The target is a bacterial protein containing a bifunctional deaminase-reductase C-terminal domain. Its site is formed mostly by helices and loops, with a small contribution from strands, and mixes aromatic, aliphatic and charged side chains.

Target sequence: MQISAFIATSLDGFIARPDQSIDWLENATSDATEDYGYEAFVKDISSVVMGRKTFQRILTFPQWPFQHQRVIVLSQTMKAVPPSLKDSVQLFDGTPGQLVEILGAEGDTHVYVDGSRAIQSFIDENLLTDITLTTLPILIGDGVSLFGHLDRDVPLKHVSTKAFQNGFVQSHYLFSNCRL

The starting design is a three-helix minibinder of 65 residues: MKKMSELSKEEKNFIMAIGFKIVLYVPKEDVENKIKLRSLLHRAVYENDDQANEDFFDLFLKVMR

Predicted complex (target, then binder):
Amino acid sequence: MQISAFIATSLDGFIARPDQSIDWLENATSDATEDYGYEAFVKDISSVVMGRKTFQRILTFPQWPFQHQRVIVLSQTMKAVPPSLKDSVQLFDGTPGQLVEILGAEGDTHVYVDGSRAIQSFIDENLLTDITLTTLPILIGDGVSLFGHLDRDVPLKHVSTKAFQNGFVQSHYLFSNCRL
Amino acid sequence: MKKMSELSKEEKNFIMAIGFKIVLYVPKEDVENKIKLRSLLHRAVYENDDQANEDFFDLFLKVMR
């Protein structure tokens, strides 16, 4: 089972401004002919794992955007999902390790972990298999840190890097200590 | 369902971020629909256009059918 992150940062390591704005990313990606491999990545995803705050914000949409993936919401405080979503969204109040055991037993092959907090929680338990990181040629100075605080060094193995004409650099890394 | 004018700036920024990922997921060859989706998303978030918000998701679901 592969458990992957696919995410962009500023060169100084932020995924968004403190107010959650991604204006710096929008401005840099106005060319509609390039998706940096996002479509191909998402096409093979069977399950998306996200935090409660991410899920609650998606619920403000008029329609549910994840039509083809199971969504797992990590929360110890949520008790139910809207009835319209009960067949496509699961709440999970256990650890990342417990979730991974369940998904593996259910035959999941490729899991997408989205959001910095969910990603950090999987890294903390050595459960993230790989990350595809797109770094933009911009410093934004402050924001939501992708990796946050780490109590230890987390070794990575480099797989590949692609540089784009607009100065984006996309690298693929394996987590050397991943216990899967 | 909340109107766009009732959302905080942080909530709108989050909707923009998710909507941006949705636009990236549309096949890169479908330039016309990607432009249309970006326009609808911009109107929904920055102009509080509730119809544009609904039209964005309707068009996305139609494109991804």
């Amino acid at each position: 089972m592969q458990i992957s992150a696919f995410i962009a940062t500023s060169l100084d390591g932020f995924i968004a401004r403190p107010d959650q704005s991604i204006d710096w990313l929008e401005n840099a990606t106005s060319d509609a002919t390039e998706d940096y491999g996002y479509e191909a990545f998402v096409k093979d995803i069977s399950s998306v794992v996200m935090g409660r705050k991410t899920f609650q914000r998606i619920l403000t949409f008029p329609q549910w955007p994840f039509q083809h993936q199971r969504v797992i919401v990590l929360s110890q405080t949520m008790k139910a999902v809207p009835p319209s979503l009960k067949d496509s969204v699961q709440l999970f109040d256990g650890t990342p390790g417990q979730l991974v055991e369940i998904l593996g037993a259910e035959g999941d092959t490729h899991v997408y972990v989205d959001g910095s907090r969910a990603i950090q929680s999987f890294i903390d338990e050595n459960l993230l298999t790989d990350i595809t990181l797109t770094t933009l040629p911009i410093l934004i100075g402050d924001g939501v840190s992708l990796f946050g605080h780490l109590d230890r060094d987390v070794p990575l193995k480099h797989v590949s890097t692609k540089a784009f004409q607009n100065g984006f650099v996309q690298s693929h890394y394996l987590f050397s200590n991943c216990r899967l | 369902m909340k109107k766009m004018s009732e959302l905080s700036k942080e909530e709108k920024n989050f909707i923009m971020a998710i909507g941006f990922k949705i636009v990236l997921y549309v096949p890169k060859e479908d330039v016309e629909n990607k432009i249309k989706l970006r326009s609808l998303l911009h109107r929904a978030v920055y102009e509080n256009d509730d119809q544009a918000n609904e039209d964005f998701f309707d068009l996305f679901l139609k494109v991804m059918r």

Every structure and every effect on binding described here is computed rather than measured. Each mutant is made from the current lead, initially the starting design, and compared with it. Edited positions always belong to the binder.

The first mutant changes N to T at position 13, in helix 1, where asparagine hydrogen-bonds to the backbone of target D19 and rests against Q20 and S21. Predicted affinity falls, and the edit is dropped. The mutant cannot be placed reliably on the target, but the shorter, branched threonine may be unable to reach that backbone.

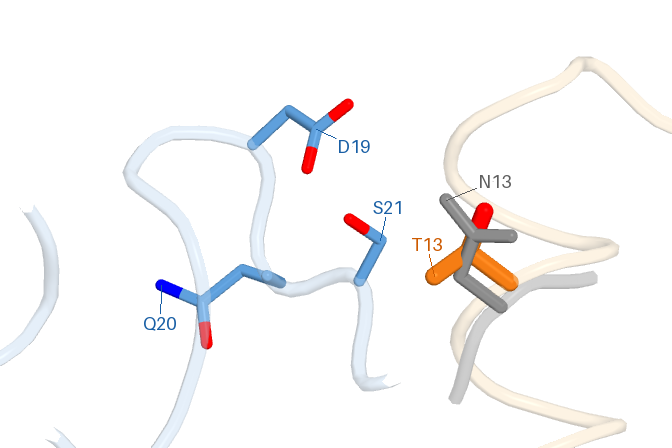
N to T at position 13, with the old side chain gray, the new one orange, and target D19, Q20 and S21 blue. In every panel, a dashed line is a polar contact in that particular model; the discussion ignores those that don't recur across predictions.

M to I at position 1 alters a terminal residue that touches target P62. The ranking is essentially unchanged, and methionine stays. Isoleucine makes no persistent contact, which suggests that this end of the chain contributes little.

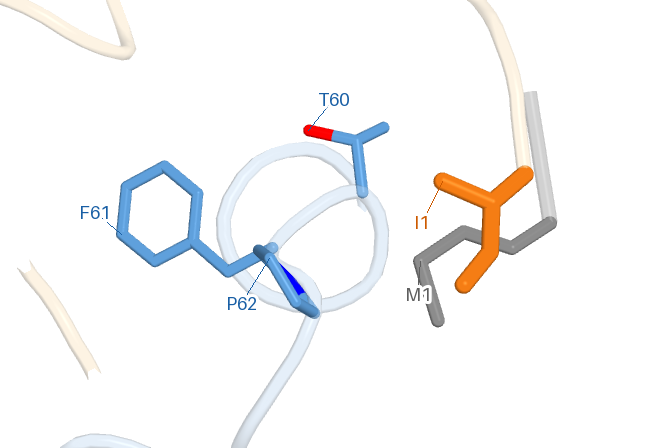
M to I at position 1, with target T60, F61 and P62.

F to I at position 20 replaces a helix 1 ring lying against target I22, L25, E26 and T29. The mutant ranks about level with the current lead and is not adopted. Its pose is uncertain, so whether isoleucine covers the same patch is unknown.

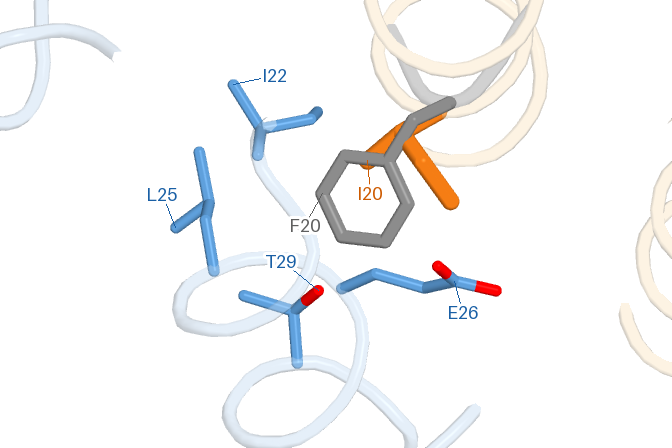
F to I at position 20, with target I22, L25, E26 and T29.

A double mutant combines A to K at position 17 with L to I at position 61. The alanine meets target I22, while the leucine, in helix 3, meets target Q63 and Q67. The pair underperforms in silico and is discarded. No dependable pose emerges. Lysine may be too long and polar for the alanine's place, but the effects of the two edits cannot be separated.

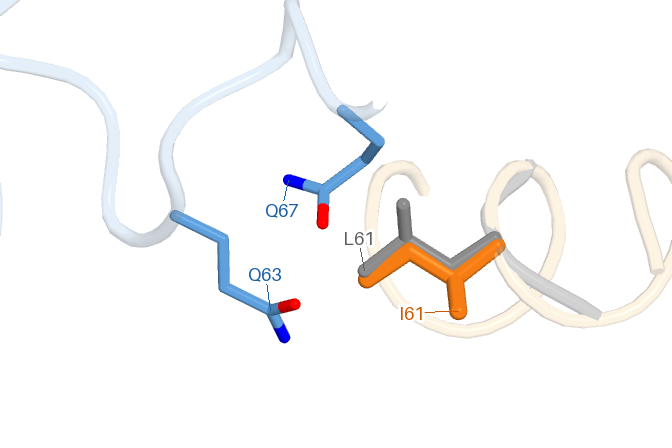
L to I at position 61, with the mutant laid onto the current lead's pose beside target Q63 and Q67.

Y to M at position 25 exchanges a helix 1 tyrosine that contacts target Y38, E39 and V42. The result is a large predicted gain, and this mutant becomes the current lead. Methionine keeps target Y38 and V42 and reaches F66, while both it and binder P27 lose contact with target E39. A flexible, nonpolar chain probably fits this hydrophobic patch better than a rigid phenol.

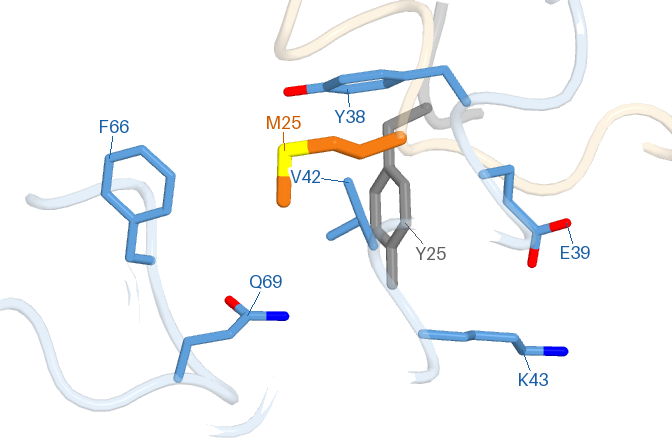
Y to M at position 25, with target residues including Y38, E39, V42 and F66.

F to E at position 14 puts an acid in place of a helix 1 ring that now lies against target Q20 and R57. Predicted affinity rises sharply, and the edit is carried forward. Glutamate retains both neighbours and forms a salt bridge with the arginine. Binder I15 and I18 also settle against target R57, while binder F57 loses target Q63. Charge pairing is the likely cause, perhaps helped by the added packing around the arginine.

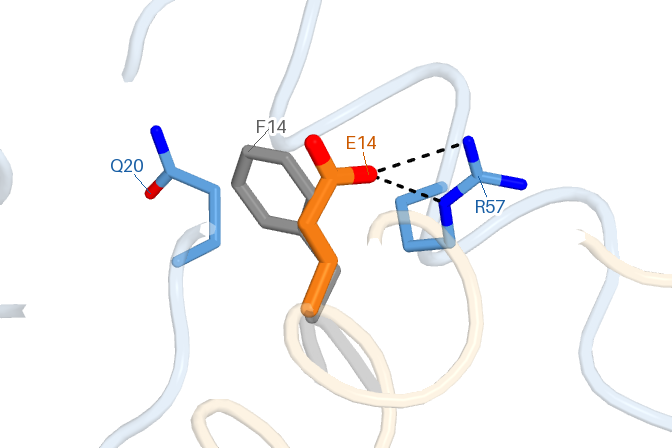
F to E at position 14, with target Q20 and R57.

In helix 3, E to I at position 54 changes a residue that leans on target P62. There is no appreciable predicted change, so glutamate remains. Isoleucine touches the same proline, suggesting that this contact is indifferent to charge.

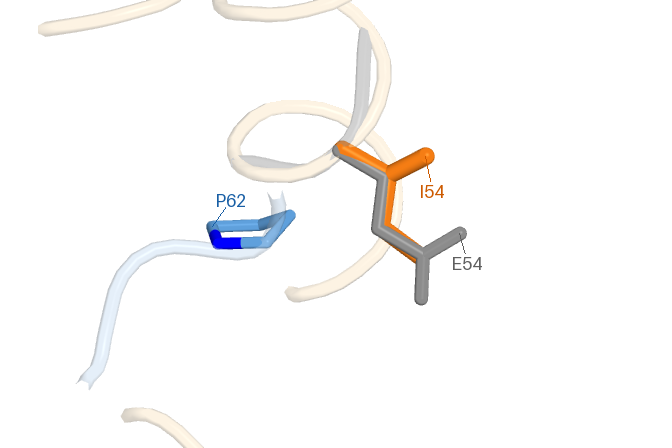
E to I at position 54, with target P62.

F to Y at position 57 adds a hydroxyl to a helix 3 ring that sits against target F61 and P62. The mutant ranks much like the current lead, which stands. Tyrosine preserves both contacts, and binder L61 picks up target P65. The shared ring appears to matter more than the hydroxyl.

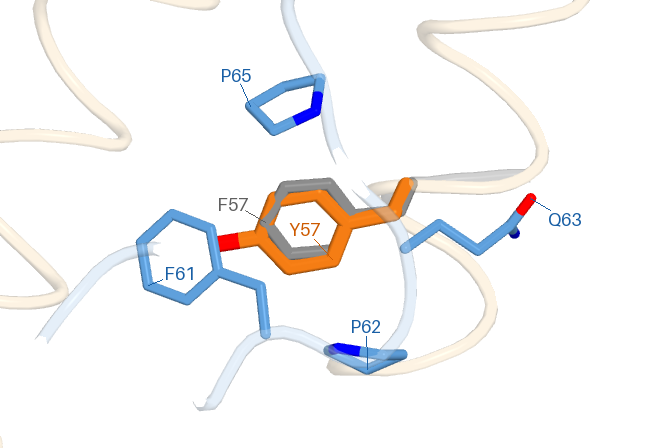
F to Y at position 57, with target F61, P62, Q63 and P65.

The next mutant pairs E to M at position 10 with D to P at position 58. The glutamate, in helix 1, touches target Q20, and the aspartate, in helix 3, hydrogen-bonds to target Q63. A large predicted loss follows, and neither edit is kept. Methionine contacts target D19 and Q20, but proline only grazes Q63. Binder F57 gains target P65, while binder E11 and I15 lose target R57, breaking a salt bridge from E11. Proline forfeits the hydrogen bond and may distort its helix, though either edit could contribute.

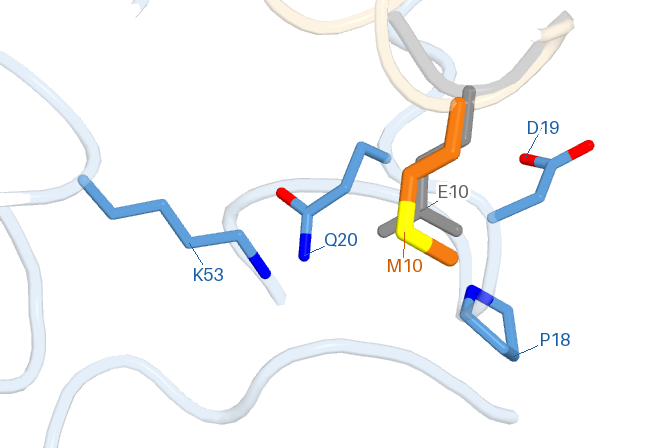
E to M at position 10, with target P18, D19, Q20 and K53.

K to E at position 21 reverses the charge of a helix 1 residue that lies along target Y38 and forms a salt bridge with D114. The mutant ranks worse, so lysine is retained. Glutamate still touches target Y38 and hydrogen-bonds to both Y38 and Y112, but it brings negative charge close to D114. The new bonds apparently cannot make up for turning attraction into repulsion.

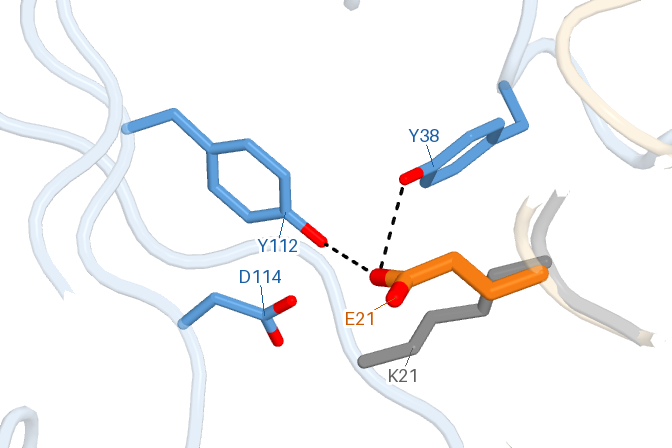
K to E at position 21, with target Y38, Y112 and D114.

E to D at position 11 shortens a helix 1 acid that is paired with target R57. Predicted affinity holds roughly steady, and the current lead is unchanged. Aspartate maintains both the packing and the salt bridge, so either length seems to serve.

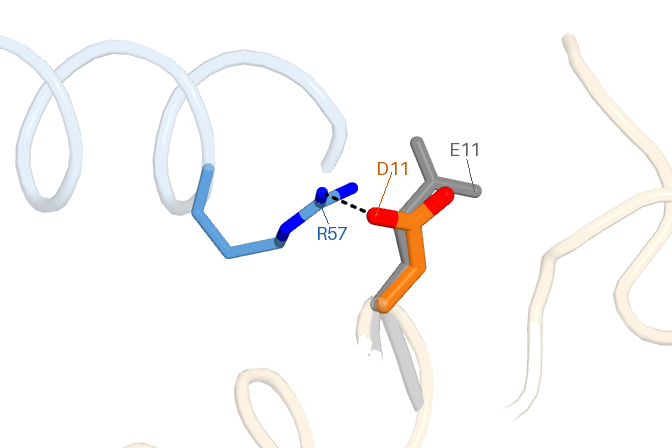
E to D at position 11, with target R57.

F to G at position 20 removes the side chain that covers target I22, L25, E26 and T29. This mutant ranks far worse and is set aside. Glycine has no lasting contact with the target and also tends to destabilize helices. Since isoleucine is tolerated here, the position seems to need hydrophobic bulk, though not necessarily a ring.

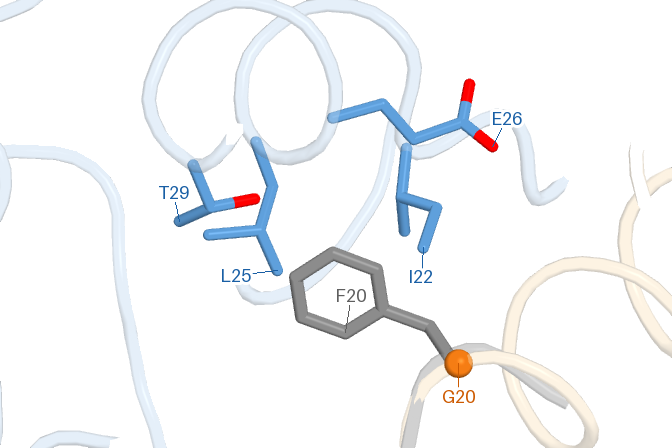
F to G at position 20, with target I22, L25, E26 and T29.

Two helix 1 edits come together in E to K at position 14 and L to F at position 24. The glutamate touches target Q20 and pairs with R57, and the leucine rests on target D35 and Y38. Predicted affinity falls steeply, and both edits are dropped. The bound arrangement is unresolved. Repulsion between lysine and target R57 would agree with the earlier predicted gain from glutamate, but crowding by the phenylalanine is also possible.

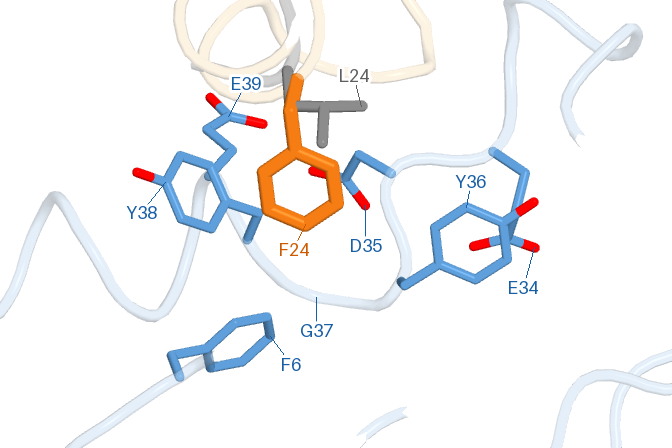
L to F at position 24, with the mutant laid onto the current lead's pose among target residues including D35, Y38 and E39.

Another mutant joins L to F at position 7 with I to L at position 22. The original leucine, in the loop before helix 1, has no regular target partner, while the isoleucine, within that helix, touches target P65. The pair outperforms the current lead in silico and replaces it. Binder F7 reaches target T60, binder L22 spans target P65 and F66, and binder L61 gains target P65. Broader nonpolar contact plausibly explains the result, although neither edit can be credited alone.

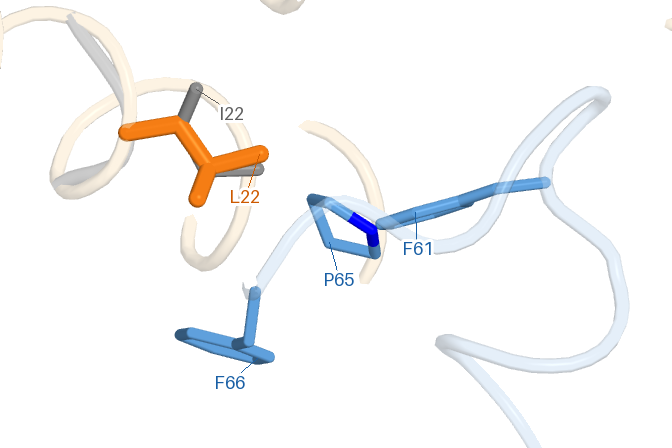
I to L at position 22, with target F61, P65 and F66.

K to H at position 28 is combined with R to Y at position 38. The lysine, in a loop, uses its backbone to hydrogen-bond to target E39. The arginine, in helix 2, bonds to the backbone of target T29 and touches S30. The ranking hardly moves, and neither edit is adopted. Histidine hydrogen-bonds to target E39 and tyrosine to target E26, possibly an even trade of polar contacts.

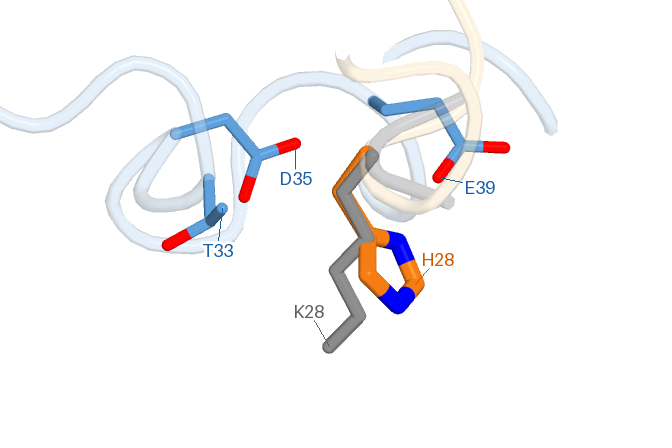
K to H at position 28, with target T33, D35 and E39.

F to Y at position 20 gives a polar tip to the ring facing target I22, L25, E26 and T29. The mutant performs about equally in silico, and phenylalanine stays. Tyrosine remains against target I22 and L25 and hydrogen-bonds to T29, but no longer touches E26, and binder I35 loses target A32. As with isoleucine, retaining nonpolar bulk seems sufficient.

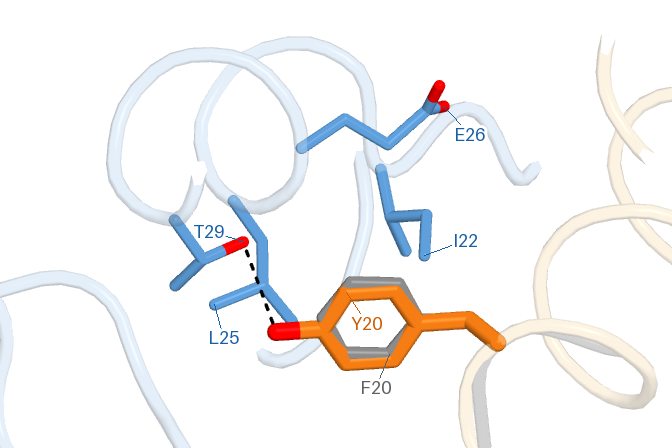
F to Y at position 20, with target I22, L25, E26 and T29.

The highest-ranked design carries L to F at position 7, F to E at position 14, I to L at position 22 and Y to M at position 25. It ranks far better than the start, and its interface is predicted with confidence.

Final sequence: MKKMSEFSKEEKNEIMAIGFKLVLMVPKEDVENKIKLRSLLHRAVYENDDQANEDFFDLFLKVMR

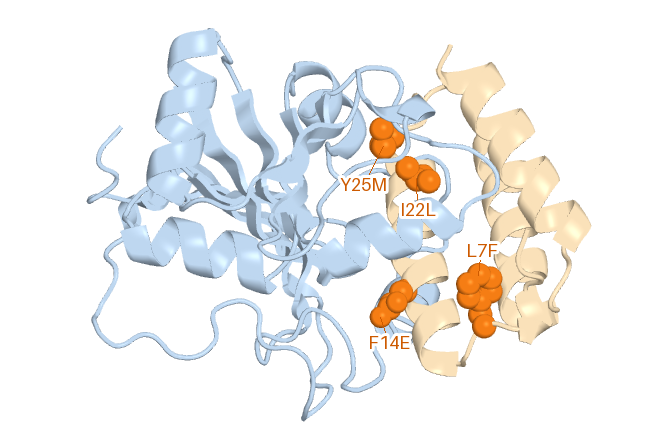
The whole final complex, with the target pale blue, the binder pale orange, and side chains that differ from the start as orange spheres.

The predictions favor an interface carried mainly by helix 1, with charges matched to the target: an acid at position 14 for target R57, joined by either acid at 11, and lysine at 21 for target D114. They also favor methionine at 25 against target Y38, V42 and F66, a bulky, largely nonpolar residue at 20 against target I22 and L25, and asparagine at 13 for the backbone of target D19. Phenylalanine at 7 and leucine at 22 are favored as a pair, while positions 1, 54 and 57, and 28 with 38, tolerate the alternatives tried.

The edits to avoid are glycine at 20, an acid at 21 and threonine at 13. The predictions also disfavor lysine at 14, lysine at 17 and proline at 58, although each appears only alongside a second edit that may share responsibility.